Fitting a nanobody to a putative excisionase

A methionine near the end of a helix marked this site, offering a binder both a greasy side chain and a backbone available for hydrogen bonding. It belonged to a putative excisionase from Alphaproteobacteria, and the binder was a nanobody. All structures and binding effects here were computed, and only experiments could confirm them.

Target sequence: MKALADGLGTKSMNEPYLCSVSDAAKMLGVGRTKLYDMIAKGEILSMQIGTRRLVKVASIRALIERLTGGAA

Starting nanobody: QVQLVESGGGLVQPGGSLRLSCAASGFSLEDSLMTWVRQAPGKGPEWIAVIVGGIKIDRTDSTKGRFTISRDNAKNTLYLQMTSLKPEDTALYYCAKLDVADGRLEIAYRGPGTQVTVSS

Backbone model:
Amino acid sequence: MKALADGLGTKSMNEPYLCSVSDAAKMLGVGRTKLYDMIAKGEILSMQIGTRRLVKVASIRALIERLTGGAA
Amino acid sequence: QVQLVESGGGLVQPGGSLRLSCAASGFSLEDSLMTWVRQAPGKGPEWIAVIVGGIKIDRTDSTKGRFTISRDNAKNTLYLQMTSLKPEDTALYYCAKLDVADGRLEIAYRGPGTQVTVSS
């Protein structure tokens, strides 16, 4: 990342840090069971906040970047 | 019924600009992994850019900085803004919805495409 020191709040955020498991599954076009399998394998990263498991959006970005590294 | 319909292509001189549109029906673009792909004669398909949620990823070095993917959720429409067009940008451009399957991206749906021809 072109990580700028001003990323801490000096401009509008276009990418949330976290999303629900359901949203992540929909974004990737997989079922919830497959998404949990991907989390268990470390392909997608998550965290627990209270009683909810949320997906780290940066890990979705990283996955897509890796999968689009080849030919379309 | 899922449908993707591209428009906005045509003949343009080098250095020109075009805005391609992809109207989607039957599903919401807001939560979908979407891409623009181009297919030039005699070449394999080429990822231009990918968008999902707030994530935008530019893939092709030759178009980086000149082409911008964007989405209007209210109109359920995907866009590709093209500037500083070159003859090598001549191709069929299509939008597609992607799914992740076993470590790969698969095209779930695609449109018929819109032709872009850059010629002097």

In the starting model, CDR1 met the backbone of that methionine, target M27. CDR2 lay along the target helix carrying V57 through T68, CDR3 reached target L28, K34 and L67, and framework residues P45 and W47 held the target's tail. Each candidate was made from the best design so far, the incumbent, and judged against it.

The candidate L33→I + D99→Q ranked lower than the start. In CDR1, L33 had rested on target I64, while D99 in CDR3 lay against target G29. The variant could not be placed reliably, so its contacts were unknown. Branching closer to the backbone may have spoiled the fit at position 33, but the longer glutamine could equally have been responsible.

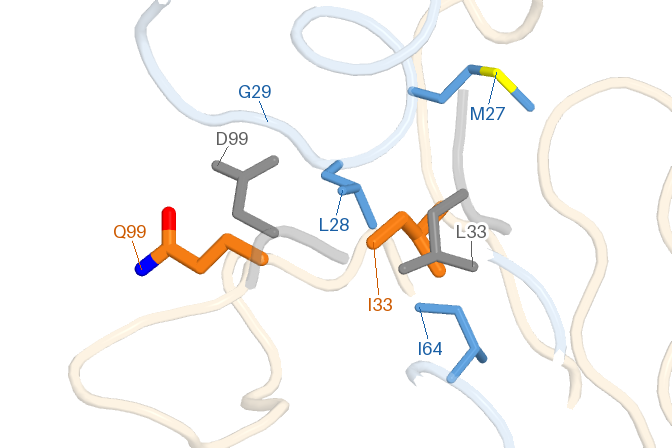
L33→I + D99→Q near target M27, L28, G29 and I64, with old side chains in gray, new ones in orange and target residues in blue. Each close-up shows one of several predicted models, with close polar atoms joined by dashes; the text goes by what most predictions agree on, which may be fewer bonds.

G54→E + I57→A, both in CDR2, was predicted to bind worse. G54 had only grazed target N14 and E15, whereas I57 had covered target I64 and E65. No dependable pose emerged. Glutamate could have been repelled by E15, and alanine offered the helix much less nonpolar surface, so either change was a plausible cause.

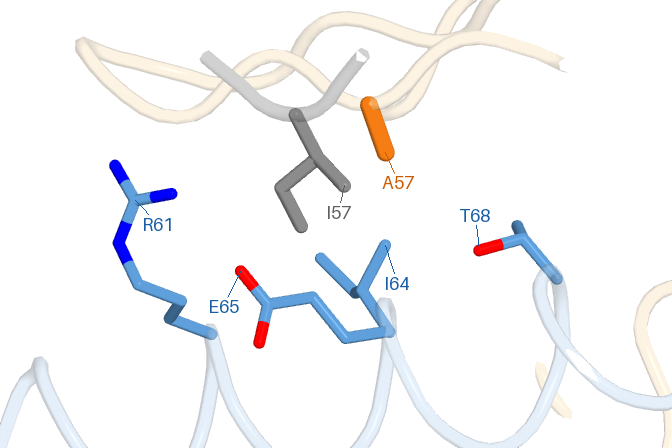
I57→A beside target R61, I64, E65 and T68.

In CDR3, V100→D + R104→K was predicted to impair binding severely. V100 had made a backbone hydrogen bond with target L28 and nestled against L28 and L67, while R104 scarcely reached L67. The new complex was too uncertain to interpret. The cost of pushing a carboxylate between two leucines seemed the likelier explanation, though the aspartate was never tried alone.

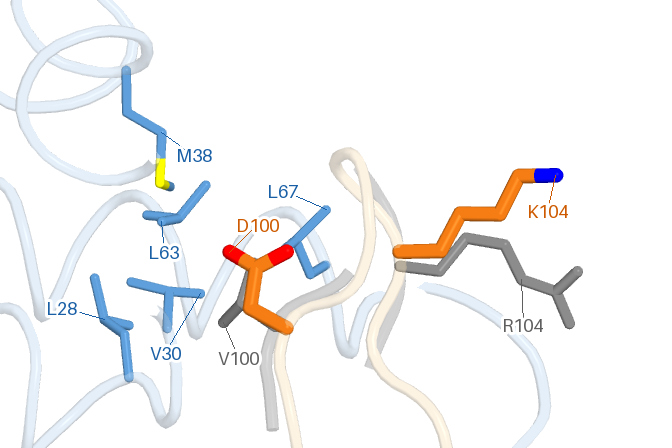
V100→D + R104→K with target L28, V30, M38, L63 and L67.

I57→L left the ranking essentially unchanged. Leucine preserved the packing against target I64 and E65 and also reached R61. This stretch of helix apparently accepted either shape of aliphatic side chain, but the extra contact brought no clear advantage, and isoleucine stayed.

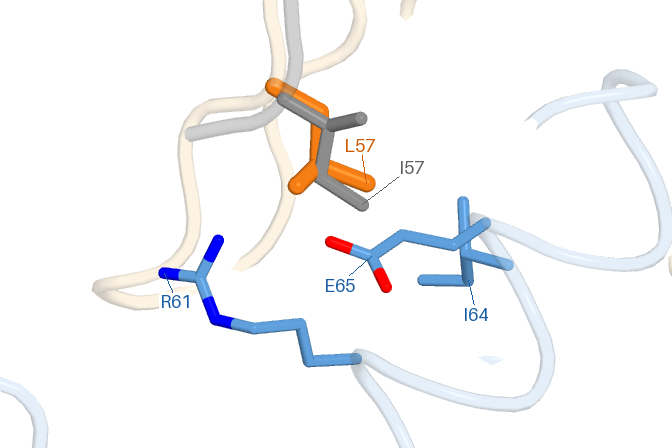
I57→L against target R61, I64 and E65.

S32→V, in CDR1, was predicted to stabilize the complex and gave a new incumbent. Serine had merely brushed target M27. Valine settled against target K26, and the neighbouring binder residue L33 gained a backbone hydrogen bond with M27. Lysine has a long hydrocarbon stem that can accommodate a nonpolar partner, and valine's preference for an extended backbone may also have helped align the loop.

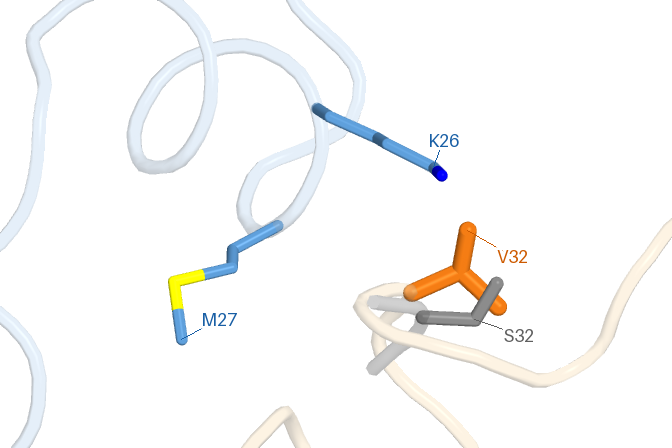
S32→V next to target K26 and M27.

With V32→E + I57→Q, the design ranked far lower. The changes replaced the valine on target K26 and the isoleucine on target I64 and E65, and no trustworthy arrangement was found. Glutamate might in principle have paired with the lysine, but making both hydrophobic contacts polar probably cost more than any such pairing could repay.

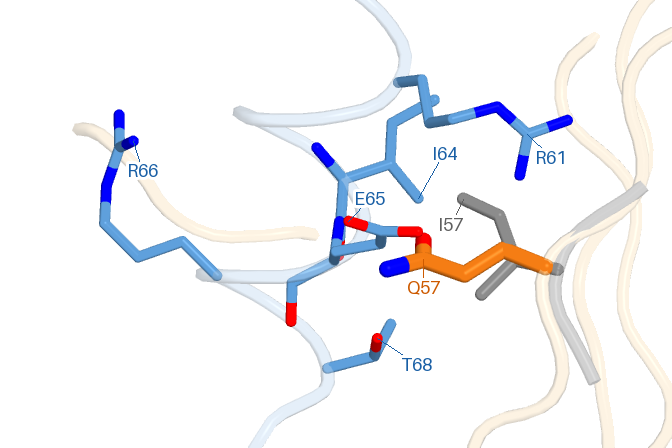
I57→Q, laid onto the earlier design's pose, with target R61, I64, E65, R66 and T68.

R59→F + D99→Y was predicted to destabilize the complex. R59 in CDR2 had both leaned on target T68 and hydrogen bonded to it; phenylalanine kept only the packing. Tyrosine lay against target G29, as aspartate had. The missing hydrogen bond was the visible loss, although a penalty for bulk at position 99 could not be excluded.

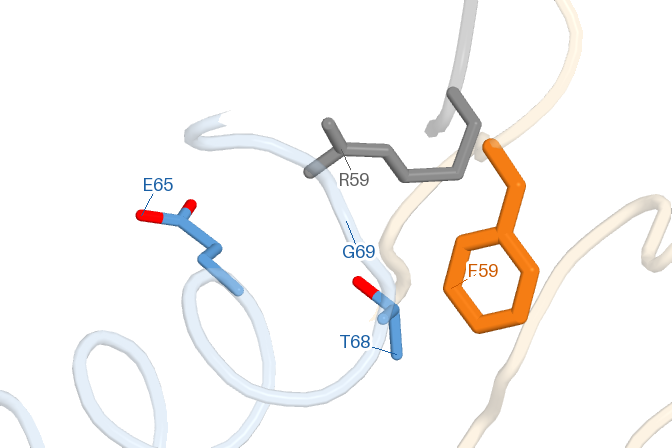
R59→F near target E65, T68 and G69.

D31→N + G54→A was predicted to bind better, and both changes were carried forward. D31 in CDR1 had sat close to another negative charge, target D23. Asparagine removed that opposition and kept the backbone hydrogen bond with target M27, though it no longer packed against K26. Alanine turned glycine's glancing approach to target E15 into proper packing. Charge relief and the added methyl group could each have contributed.

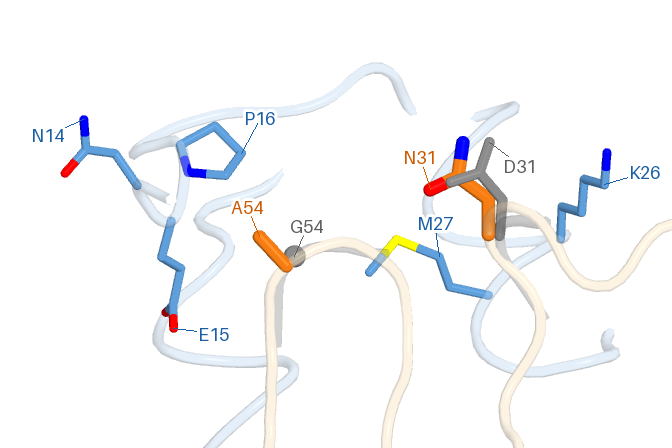
D31→N + G54→A with target N14, E15, P16, K26 and M27.

The single change I55→Y ranked far below the incumbent. This CDR2 isoleucine had fitted among target E15, V57, I60 and R61. Tyrosine retained only R61, and the backbone hydrogen bond from binder K56 to that arginine disappeared. A new contact between binder L105 and target T68 did not compensate. The hollow seemed poorly shaped for a long, flat ring with a polar tip.

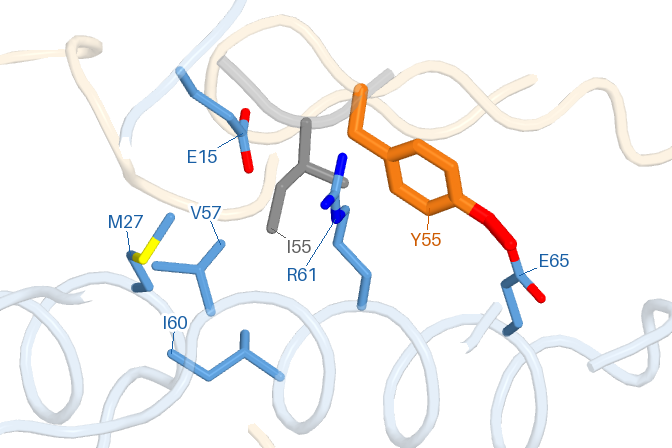
I55→Y among target E15, M27, V57, I60, R61 and E65.

D99→N + L105→I, both in CDR3, was predicted to improve binding and became the incumbent. The immediate partners stayed the same, target G29 for position 99 and target L67 for position 105. Farther away, framework P45 gained a backbone hydrogen bond with target A72. A subtle resettling of the nanobody was possible, but the local contacts did not explain the gain or show which change produced it.

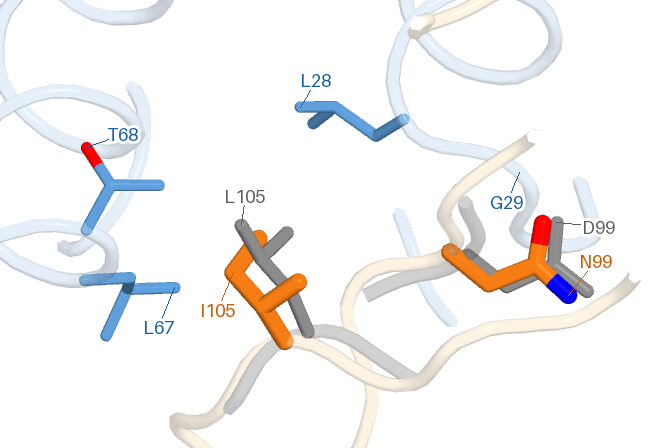
D99→N + L105→I beside target L28, G29, L67 and T68.

For V32→D + I55→F, the prediction was worse binding. Aspartate replaced valine's packing with a salt bridge to target K26, while phenylalanine kept target E15, V57 and R61 but lost I60. Elsewhere, binder S28, V50 and R59 picked up contacts with target K26, T68 and E65, respectively. However, the backbone hydrogen bonds from binder N31 to target M27 and from binder P45 to target A72 were gone. The added contacts apparently counted for less than the original close fit.

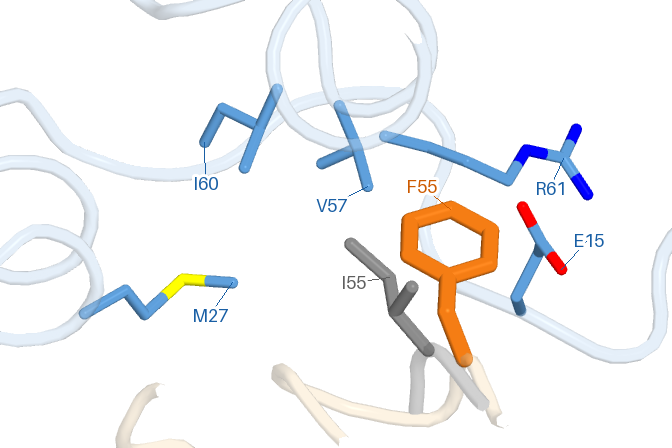
I55→F among target E15, M27, V57, I60 and R61.

K56→I + I107→E ranked about level with the incumbent and was not kept. In this comparison, neither K56 in CDR2 nor I107 in CDR3 had a persistent target contact. The new isoleucine only skimmed target T10, K11 and R61, and the glutamate found no partner, suggesting that both side chains were peripheral.

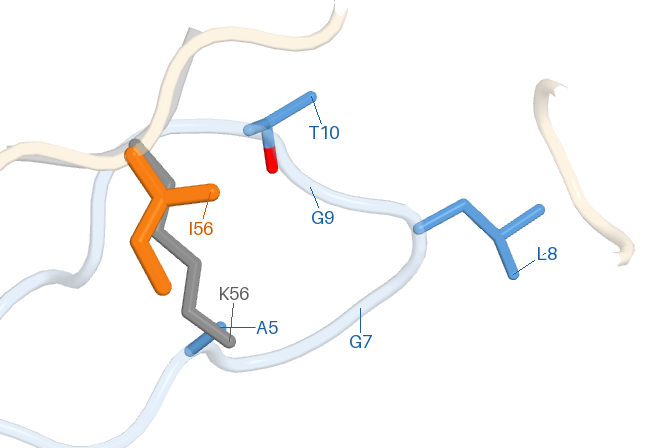
K56→I with target A5, G7, L8, G9 and T10.

L29→I + V50→I ranked higher and was adopted. Position 29 in CDR1 had no lasting contact before or after. In CDR2, V50 had touched target I64, whereas the larger isoleucine rested on T68. Binder L33 also gained packing against target L28, and binder I105 against target T68. An extra carbon at position 50 may have filled out the interface, although an indirect effect of I29 on its loop remained possible.

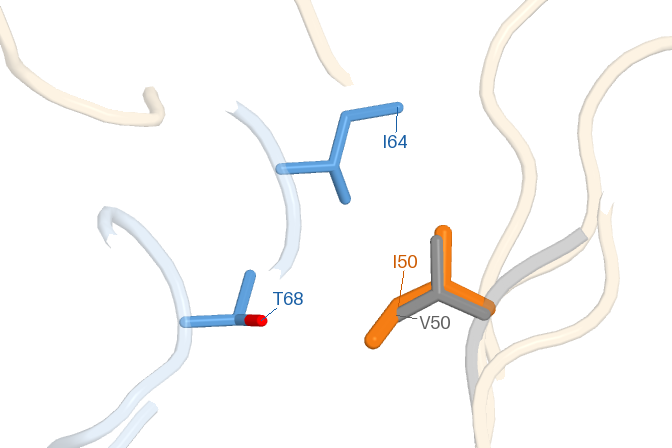
V50→I next to target I64 and T68.

I57→K was predicted to destabilize the complex greatly. Lysine contacted target E65 and T68 but gave up I64, and no salt bridge with E65 appeared. Framework V37 and P45 also lost their hold on target A72. Since leucine had been tolerated here, and the alanine and glutamine candidates had fared poorly, the simplest reading was that target I64 needed a substantial hydrophobic partner.

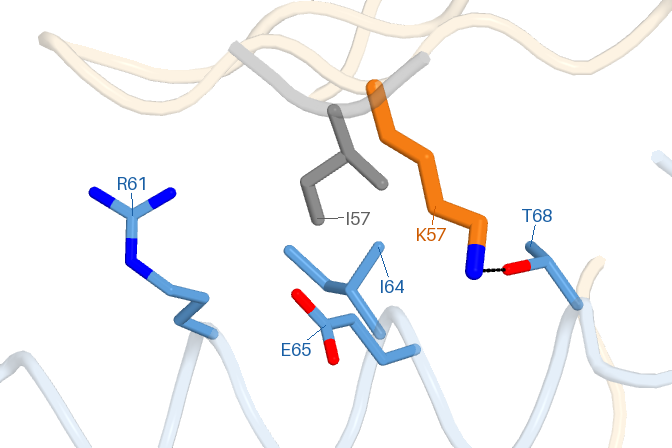
I57→K against target R61, I64, E65 and T68.

N31→R + D102→T made no appreciable difference to predicted binding, so the incumbent stood. Arginine formed a salt bridge with target D23 but surrendered asparagine's packing and backbone hydrogen bond with M27. In CDR3, threonine reduced the salt bridge with target K34 to a hydrogen bond, and binder I105 slipped off target T68. The gains and losses may simply have cancelled.

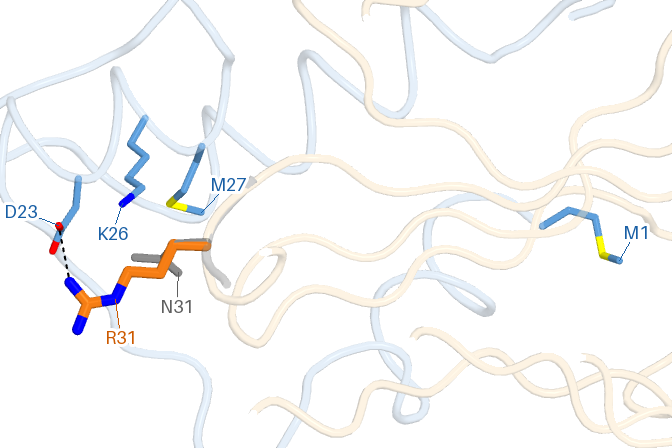
N31→R near target M1, D23, K26 and M27.

E30→W + I105→T was predicted to impair binding. Position 30 in CDR1 hardly touched target K26 with either side chain. At position 105, isoleucine had spanned target L67 and T68, while threonine reached only L67. That smaller, more polar contact was the likelier cause, though the pairing left it unproven.

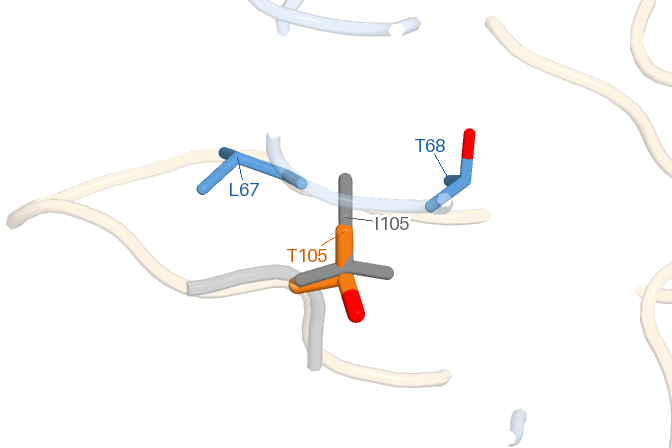
I105→T beside target L67 and T68.

N31→Y + E106→A was predicted to bind much worse. Tyrosine preserved the packing and backbone hydrogen bond with target M27 and added contact with K26. Position 106 in CDR3 had no regular target partner in either form. These contacts did not account for so large a drop.

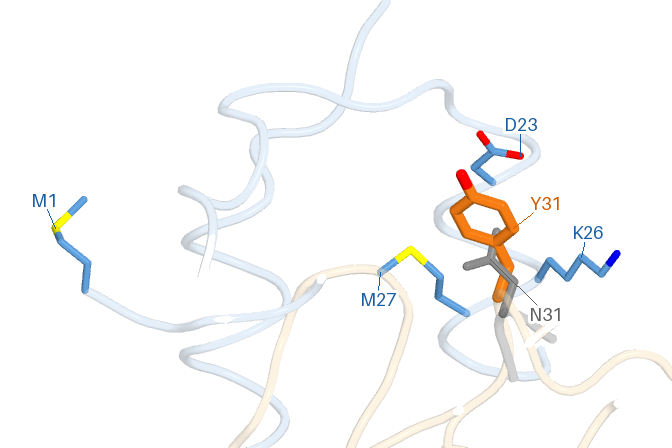
N31→Y near target M1, D23, K26 and M27.

The best design overall carried L29→I + D31→N + S32→V + V50→I + G54→A + D99→N + L105→I. It ranked far higher than the start, and its interface was modelled with confidence.

Final nanobody: QVQLVESGGGLVQPGGSLRLSCAASGFSIENVLMTWVRQAPGKGPEWIAIIVGAIKIDRTDSTKGRFTISRDNAKNTLYLQMTSLKPEDTALYYCAKLNVADGRIEIAYRGPGTQVTVSS

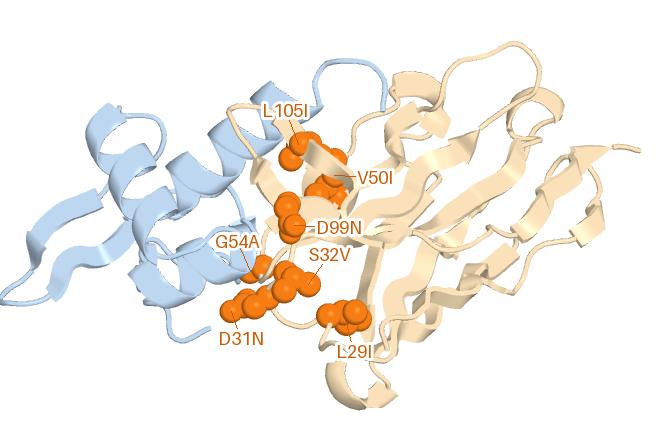
The whole final complex, with the target in pale blue, the binder in pale orange and side chains that differ from the start as orange spheres.

Taken together, the predictions favored a binder that paired with the backbone of target M27 and L28, through its own positions 31, 33 and 100, and surrounded those bonds with compact aliphatic side chains. The clearest evidence, from single changes, supported valine at 32 against target K26, isoleucine at 55 in the hollow by target V57 and I60, and isoleucine or leucine at 57 over target I64.

Paired changes gave more tentative support to hydrophobic L33, I50, V100 and I105 in the binder, a small alanine at 54, neutral asparagines at 31 and 99, and a hydrogen bond donor at 59 facing target T68. The salt bridge from binder D102 to target K34 and the framework's grip on the target's tail completed the modelled interface. The predictions argued against aromatic rings at 55 and against small, polar or charged replacements at the hydrophobic contacts, and neither candidate that gained a salt bridge while losing backbone pairing with target M27 came out ahead.